Designing a nanobody against a Thiocapsa STAS domain

The target is a STAS domain-containing protein from Thiocapsa, possibly just one domain of it. Its binding site spans helices and loops, mixing hydrophobic side chains with charged and polar ones.

Target sequence: MFASRQILNLELEEVDELAIIRLPDSQLTRLERDGFKTEMINIIGRGYRFFILDLSAVRFIDISALGAILSLLNTIGPNGRMVVCGLNHLLEDVFRLTNLNRVIEIQPDLAHARQALQAD

Starting nanobody: EVQLVESGGGLVQPGGSLRLSCAASGSISSDDDMAWYRQAPGKGRELVAGIGEGDFTIYADSVKGRFTISRDNAKNTLYLQMNSLRPEDTAVYYCAFNPPLADPEDPGTYWGQGTLVTVSS

Predicted complex (target, then binder):
């Protein structure tokens, strides 16, 4: 277990070249984001090509957490692909208002995210 | 505890510029997020721009290319440079400290009193 009042637990499911990462905690804010970045960089370094970030349990996110998600996309690089799914409607509105939905691929839920990566 | 005081609002013609300031005091770190929101009459508050760790910035699509958020950590001051102002930018502008993005009305968010910007011929 990650030691942490301020570190979230990531749930990792591996399918071939696909890593599915679920954040079971309801928030990804200032206290949790360094742990999130560290764990995601570790997972990315394991050689997966495809990533699904399932945020369906997440209700709260801050500006720095958005920055962390975008930086992970850059870390994955052009030969990989990350899909974010499960955003509640308030978070979807923030991604749309800021045009992050044009930079980060978004799907409604995990099932759609899996389909999007299979159709590639 | 954090206290925020906005300034720099006023009346300006379309196409003009204003620079807003937000002086912050209290328990503040350079890793804290800060943001500008605005509220037009009869509407809810909406995000304008935010700045986070490593000076990561976000902007509402409606202000991109016209507004620039910045901060001076030595002075604990947040800025919003507003250029090419339009009548639809008319609103009370609020500084926010560590707002959760999806819930700007969260009672744990610290807000300033607001500064009025009016863009009119």

Residues are numbered sequentially along each chain, without an antibody numbering scheme. All structures and binding effects here are predicted by computation, and none is measured. Each design makes swaps in the nanobody and is compared with the incumbent, the best design so far, beginning with the starting sequence.

1. What do p.Gly50Ile and p.Leu101Gln do to the starting nanobody? Computed binding goes down sharply, and no reliable pose emerges. In the incumbent, CDR3's Leu101 nestles against the target's Asp62, Ile63, Leu66 and Val94, while CDR2's Gly50 grazes target Ile63. Polar glutamine may suit that largely hydrophobic patch poorly, and isoleucine may crowd position 50.

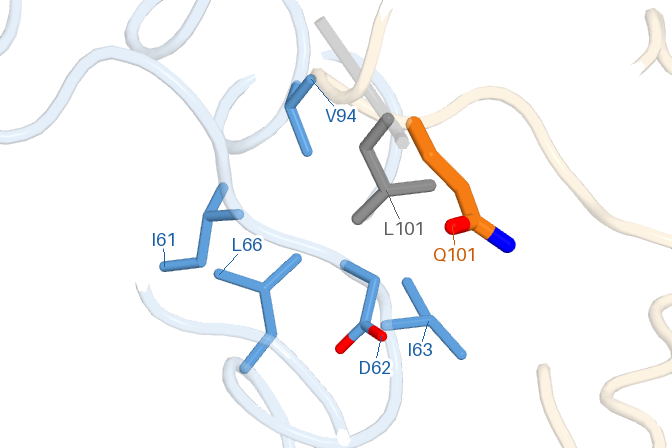
The p.Leu101Gln swap near Ile63, Leu66 and Val94, with the old side chain gray, the new one orange and target residues blue. The close-ups each come from a single predicted structure, whose polar contacts are dashed; the text follows the consensus of the predictions, so the two can differ.

2. How does CDR2 take p.Gly52Pro with p.Phe56Tyr? The result is a large predicted loss, again without a trustworthy pose. Phe56 originally lies against the target's Ile63, Leu66, Gly67 and Leu70, a surface where an added hydroxyl might find no partner. Proline could also distort the loop beside target Ile63 and Ser64.

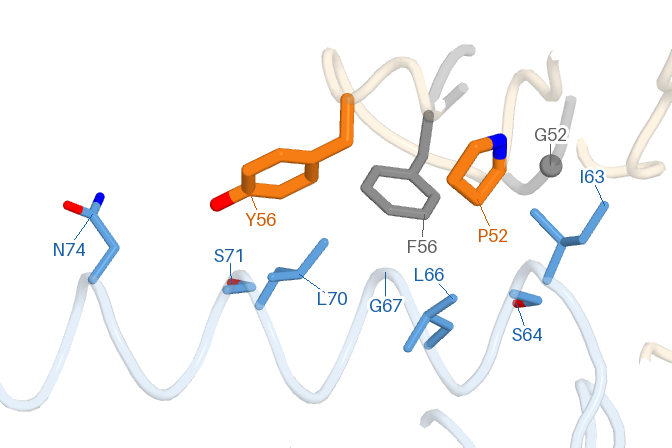
The p.Phe56Tyr and p.Gly52Pro swaps near target Ile63, Ser64, Leu66, Gly67 and Leu70.

3. What follows from p.Ile58Ser and p.Tyr59Ala, also in CDR2? This design comes out behind in the prediction. Ile58 reaches the target's Ile63, Leu66 and Thr98, whereas small, polar serine keeps only Thr98. Position 59 just brushes the target either way, so lost hydrophobic packing at 58 is the likelier cause.

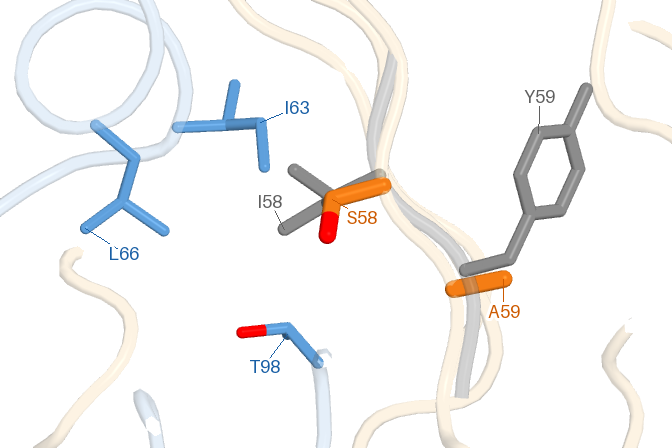
The p.Ile58Ser and p.Tyr59Ala swaps with target Ile63, Leu66 and Thr98.

4. How do p.Asp33Glu and p.Gly50Leu fare? They are predicted to diminish binding greatly, leaving no dependable pose. CDR1's Asp33 hydrogen-bonds to the backbone of target Ile63 and Ser64, an arrangement that longer glutamate might upset. Both designs enlarging Gly50 lose their pose, suggesting limited room there, though each includes another swap.

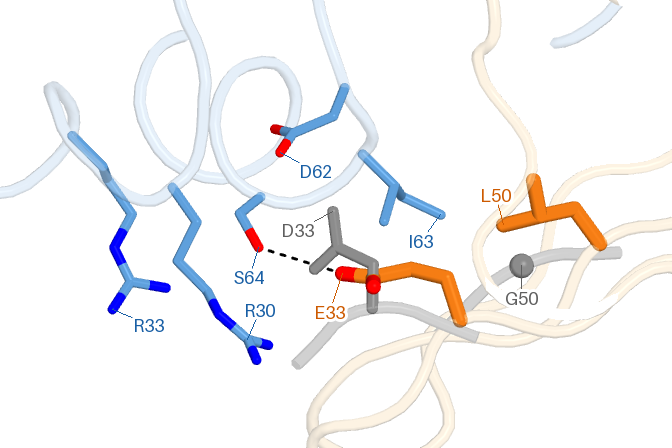
The p.Asp33Glu and p.Gly50Leu swaps near target Asp62, Ile63 and Ser64.

5. What happens with p.Asp33Gly and p.Gly52Val? Computed binding stays about level. Glycine gives up Asp33's hydrogen bonds but removes a negative charge near the target's Asp62. Val52 packs against target Ile63 and Gly67, and the binder's Phe56 trades target Ile63 for Val103. These changes may roughly cancel, and the incumbent stays.

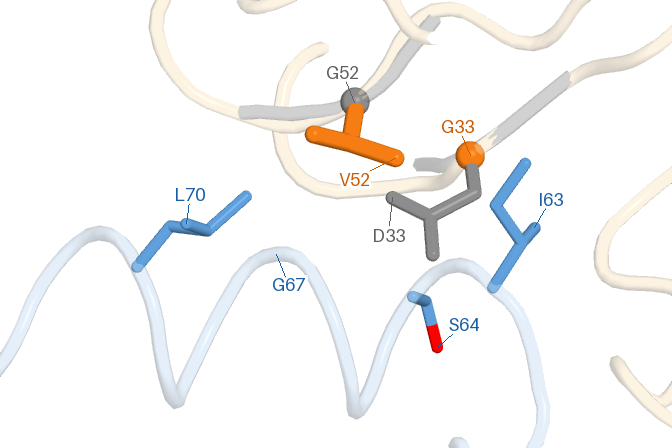
The p.Asp33Gly and p.Gly52Val swaps near target Ile63, Ser64 and Gly67, with the old binder laid onto the new pose.

6. Where do p.Ile58Phe and p.Pro99Gln leave the design? It falls behind in the prediction. Phe58 retains the target's Ile63 and Thr98 but misses Leu66, as serine did, so isoleucine's branched shape may fit better. Position 99 only skims target Asp62 before and after, and the binder's Asp31 loses its backbone hydrogen bond to target Arg33.

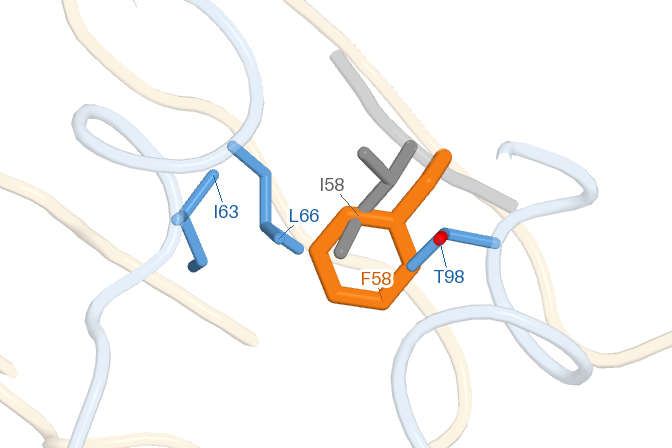
The p.Ile58Phe swap with target Ile63, Leu66 and Thr98.

7. What comes of p.Asn98Val and p.Leu101Tyr in CDR3? Computed binding goes down. Tyr101 still packs against the target, but loses leucine's contact with Leu66 and its backbone hydrogen bond to Ile61. The neighboring Ala102 leaves target Leu90, suggesting that the ring unsettles the loop. Val98 gives up only a faint contact with target Arg30.

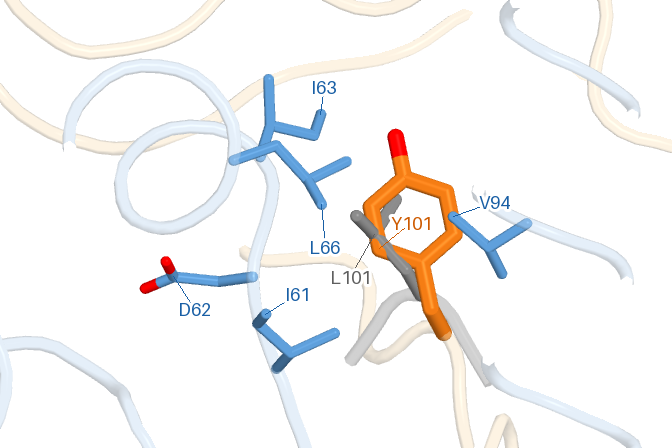
The p.Leu101Tyr swap among target Ile61, Asp62, Ile63, Leu66 and Val94.

8. How does the nanobody respond to p.Gly54Glu and p.Pro100Asn? The pair brings a predicted gain and is carried forward in a new incumbent. Pro100 hardly meets the target, but Asn100, whose amide can donate hydrogen bonds, engages the backbone of target Arg59 and Ile61 and rests on Phe60. The backbone of binder Ala102 also gains a bond to target Asn88. Glu54 makes no stable contact, so Asn100 is the more plausible contributor.

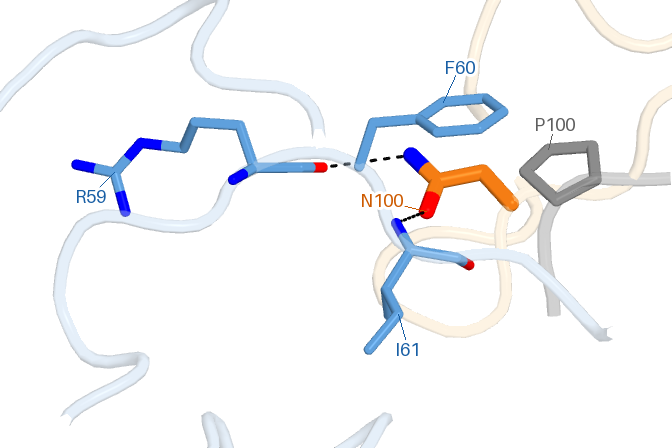
The p.Pro100Asn swap beside target Arg59, Phe60 and Ile61.

9. What is the effect of p.Asp32Val and p.Glu53Asp? They are predicted to boost binding, and both join the incumbent. Glu53 pairs with the target's Arg33 but lies near its negatively charged Asp34. Shorter Asp53 avoids that likely repulsion and forms salt bridges with both Arg30 and Arg33. Little seems sacrificed at position 32: the aspartate has already lost its starting salt bridge to target Arg30, which valine now grazes.

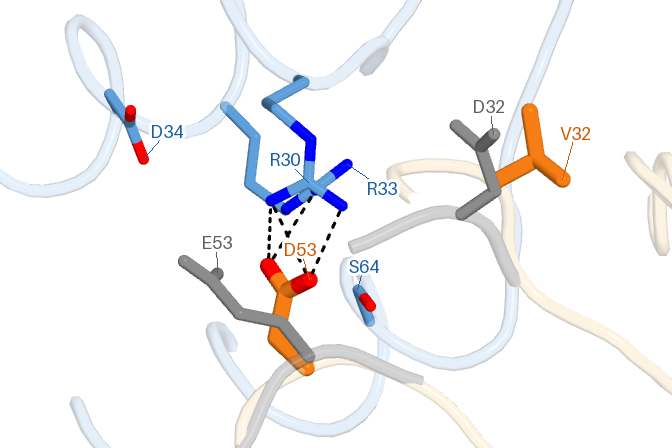
The p.Glu53Asp and p.Asp32Val swaps near target Arg30, Arg33, Asp34 and Ser64.

10. What about p.Glu105Ser and p.Asp106Ser in CDR3? The prediction hardly moves, and this design is set aside. Position 105 has no lasting target contact, and 106 only brushes target Phe60, before or after. The binder's Asn98 stops packing on Phe60, but neither removed charge has a salt bridge to lose.

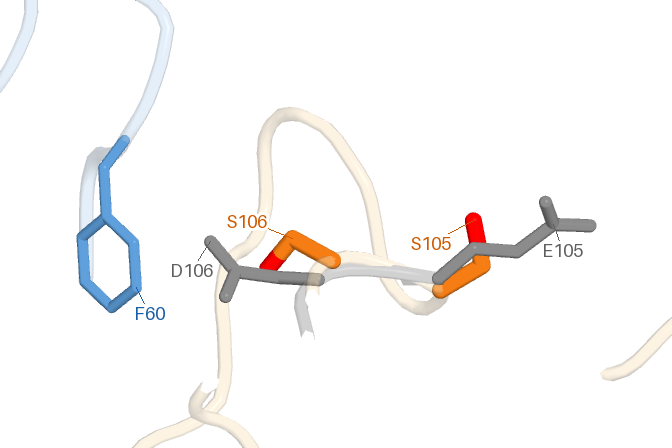
The p.Asp106Ser and p.Glu105Ser swaps with target Phe60.

11. How do p.Asp55Gly and p.Glu105Ser work out together? Computed binding goes up, and both swaps are kept in the new incumbent. Neither position contacts the target steadily, so the effect appears indirect. The binder's Glu54 now forms a salt bridge with target Arg33, and its Asp53 packs against Arg30, although some packing on target Ser64 and Phe60 is lost. Flexible Gly55 may let CDR2 turn toward the arginines.

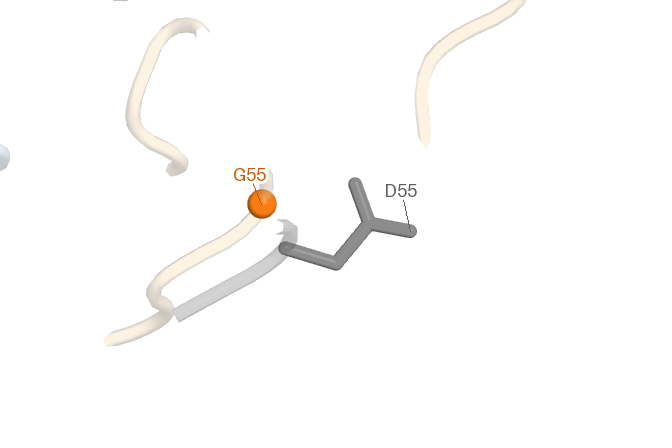
The p.Asp55Gly swap, with no target residue close enough to be drawn.

12. What do p.Asp31Asn and p.Glu54Ile bring? Predicted binding is essentially unchanged, so the incumbent stands. Position 31 bonds to target Arg30 through its backbone, which asparagine does equally well. Ile54 loses the salt bridge to target Arg33 but still packs against it, suggesting that this charge pair is dispensable.

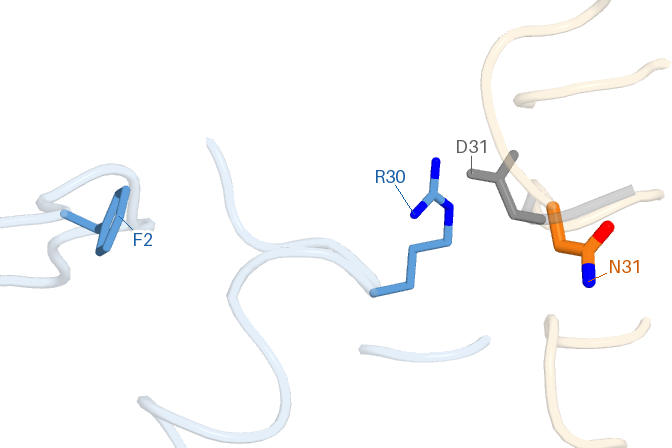
The p.Asp31Asn swap near target Phe2 and Arg30.

13. What results from p.Glu54Asp and p.Leu101Ala? The pair gives a predicted loss. Shorter Asp54 no longer reaches the target's Arg33. Ala101 keeps the backbone bond and packing with target Ile61, but loses Asp62, Ile63 and Leu66. Both swaps remove packing, so either may contribute.

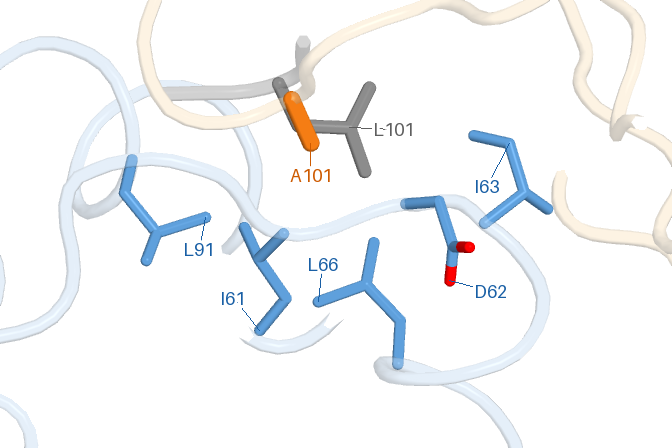
The p.Leu101Ala swap near target Ile61, Asp62, Ile63 and Leu66.

14. How does CDR2 respond to p.Asp53Asn and p.Glu54Ile? Computed binding drops. Neutral Asn53 retains a hydrogen bond to the target's Ser64 but loses Arg30 and Arg33, and Ile54 now only grazes Arg33. Because Ile54 is tolerated in design 12, the charge at 53 probably matters, although removing both salt bridges at once could be the real cost.

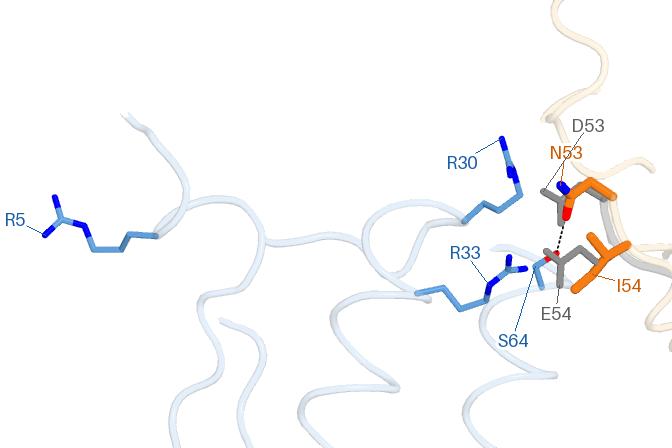
The p.Asp53Asn and p.Glu54Ile swaps near target Arg30, Arg33 and Ser64.

15. What do p.Ile28Val in CDR1 and p.Ile51Val in CDR2 do? The design draws about even in the prediction and is not adopted. Position 28 makes no steady contact, and 51 only skims target Ile63 with either residue. Trimming one carbon from each seems to leave the interface undisturbed.

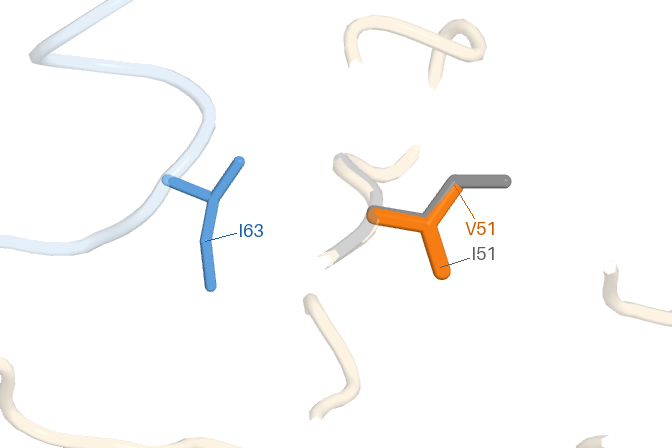
The p.Ile51Val swap with target Ile63.

16. How do p.Val32Trp and p.Leu101Phe turn out? They come out behind in the prediction. Val32 by now packs against the target's Arg30, which bulky tryptophan only brushes. Phe101 keeps the backbone bond and reaches target Val94, but stops packing on Ile61 and Asp62, while the binder's Phe56 leaves target Leu66. Larger side chains apparently fit less well here.

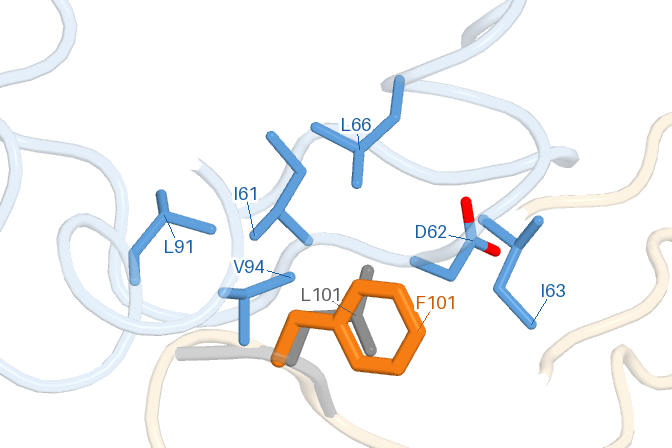
The p.Leu101Phe swap among target Ile61, Asp62, Ile63, Leu66 and Val94.

17. What happens in CDR3 with p.Asn100Gln and p.Asp103Glu? Computed binding goes down steeply. Longer Gln100 keeps the hydrogen bond to the backbone of target Ile61 but loses the one to Arg59, and binder Ala102 loses its bond to target Asn88. Glu103 gains a salt bridge with Arg59 and packs on target Phe60. The loop's hydrogen-bond geometry may matter more than that added charge pair.

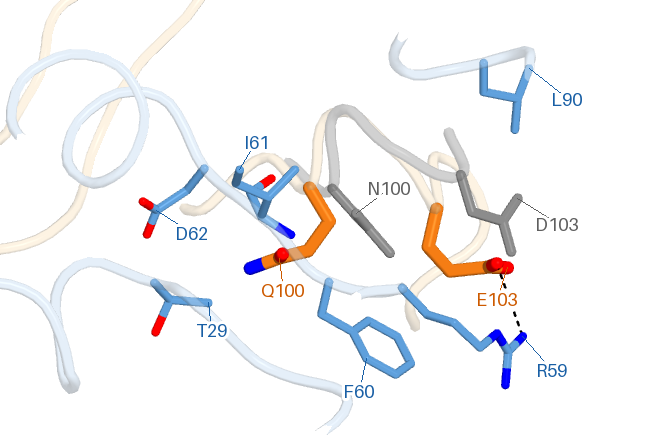
The p.Asn100Gln and p.Asp103Glu swaps near target Arg59, Phe60 and Ile61.

18. What is the outcome of p.Leu101Tyr with p.Asp103Ser? They are predicted to diminish binding greatly. Tyr101 keeps the backbone bond this time and reaches target Val94, but both it and the binder's Phe56 lose target Leu66. Position 103 remains peripheral, near target Leu90. These modest contact changes do not fully explain so large a loss.

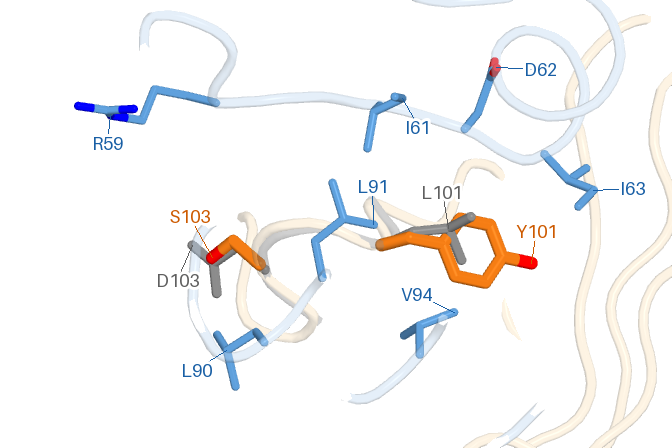
The p.Leu101Tyr and p.Asp103Ser swaps near target Arg59, Ile61, Ile63, Leu90 and Val94.

The best overall is design 11, which carries p.Asp32Val, p.Glu53Asp, p.Gly54Glu, p.Asp55Gly, p.Pro100Asn and p.Glu105Ser. It comes out far ahead of the starting nanobody in the prediction, with a confidently modelled interface.

Final sequence: EVQLVESGGGLVQPGGSLRLSCAASGSISSDVDMAWYRQAPGKGRELVAGIGDEGFTIYADSVKGRFTISRDNAKNTLYLQMNSLRPEDTAVYYCAFNPNLADPSDPGTYWGQGTLVTVSS

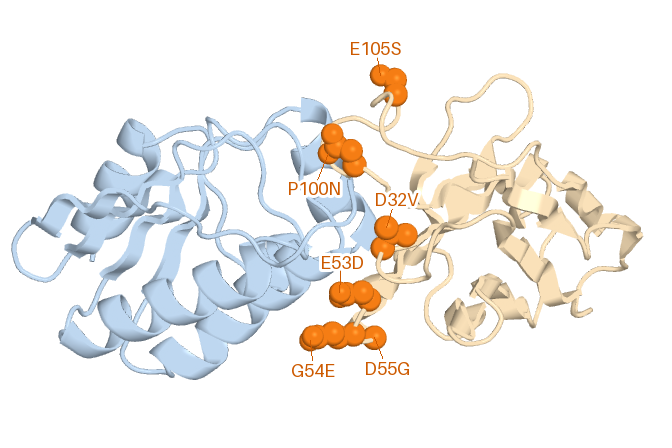
The whole final complex, with the target pale blue, the binder pale orange and side chains that differ from the start as orange spheres.

What does this target want from a binder? With every swap tested in a pair, the lessons are inferences. The predictions favor hydrophobic cover for the target's Ile63 and Leu66, supplied by the binder's Phe56, Ile58 and Leu101. Every design replacing one of these does worse, whether the substitute is smaller, polar or a bulkier ring.

Around that core, the predictions favor short polar side chains. Asn100 bonds to the backbone of target Arg59 and Ile61, and Asp53 meets target Arg30, Arg33 and Ser64. Asp33 also bonds to target Ile63 and Ser64, though glycine there is tolerated alongside Val52. Position 54 accepts glutamate or isoleucine against target Arg33, while compact Val32 and flexible Gly55 suit their surroundings. The framework's Ala60, Asp61 and Lys64 add modelled contacts with target Leu97, Asn99 and Thr98, but remain untested.

The predictions argue against bulk at binder position 50, longer side chains at 33 and 100, and removing both negative charges at 53 and 54. They favor preserving close packing and backbone hydrogen bonds over adding a salt bridge at their expense.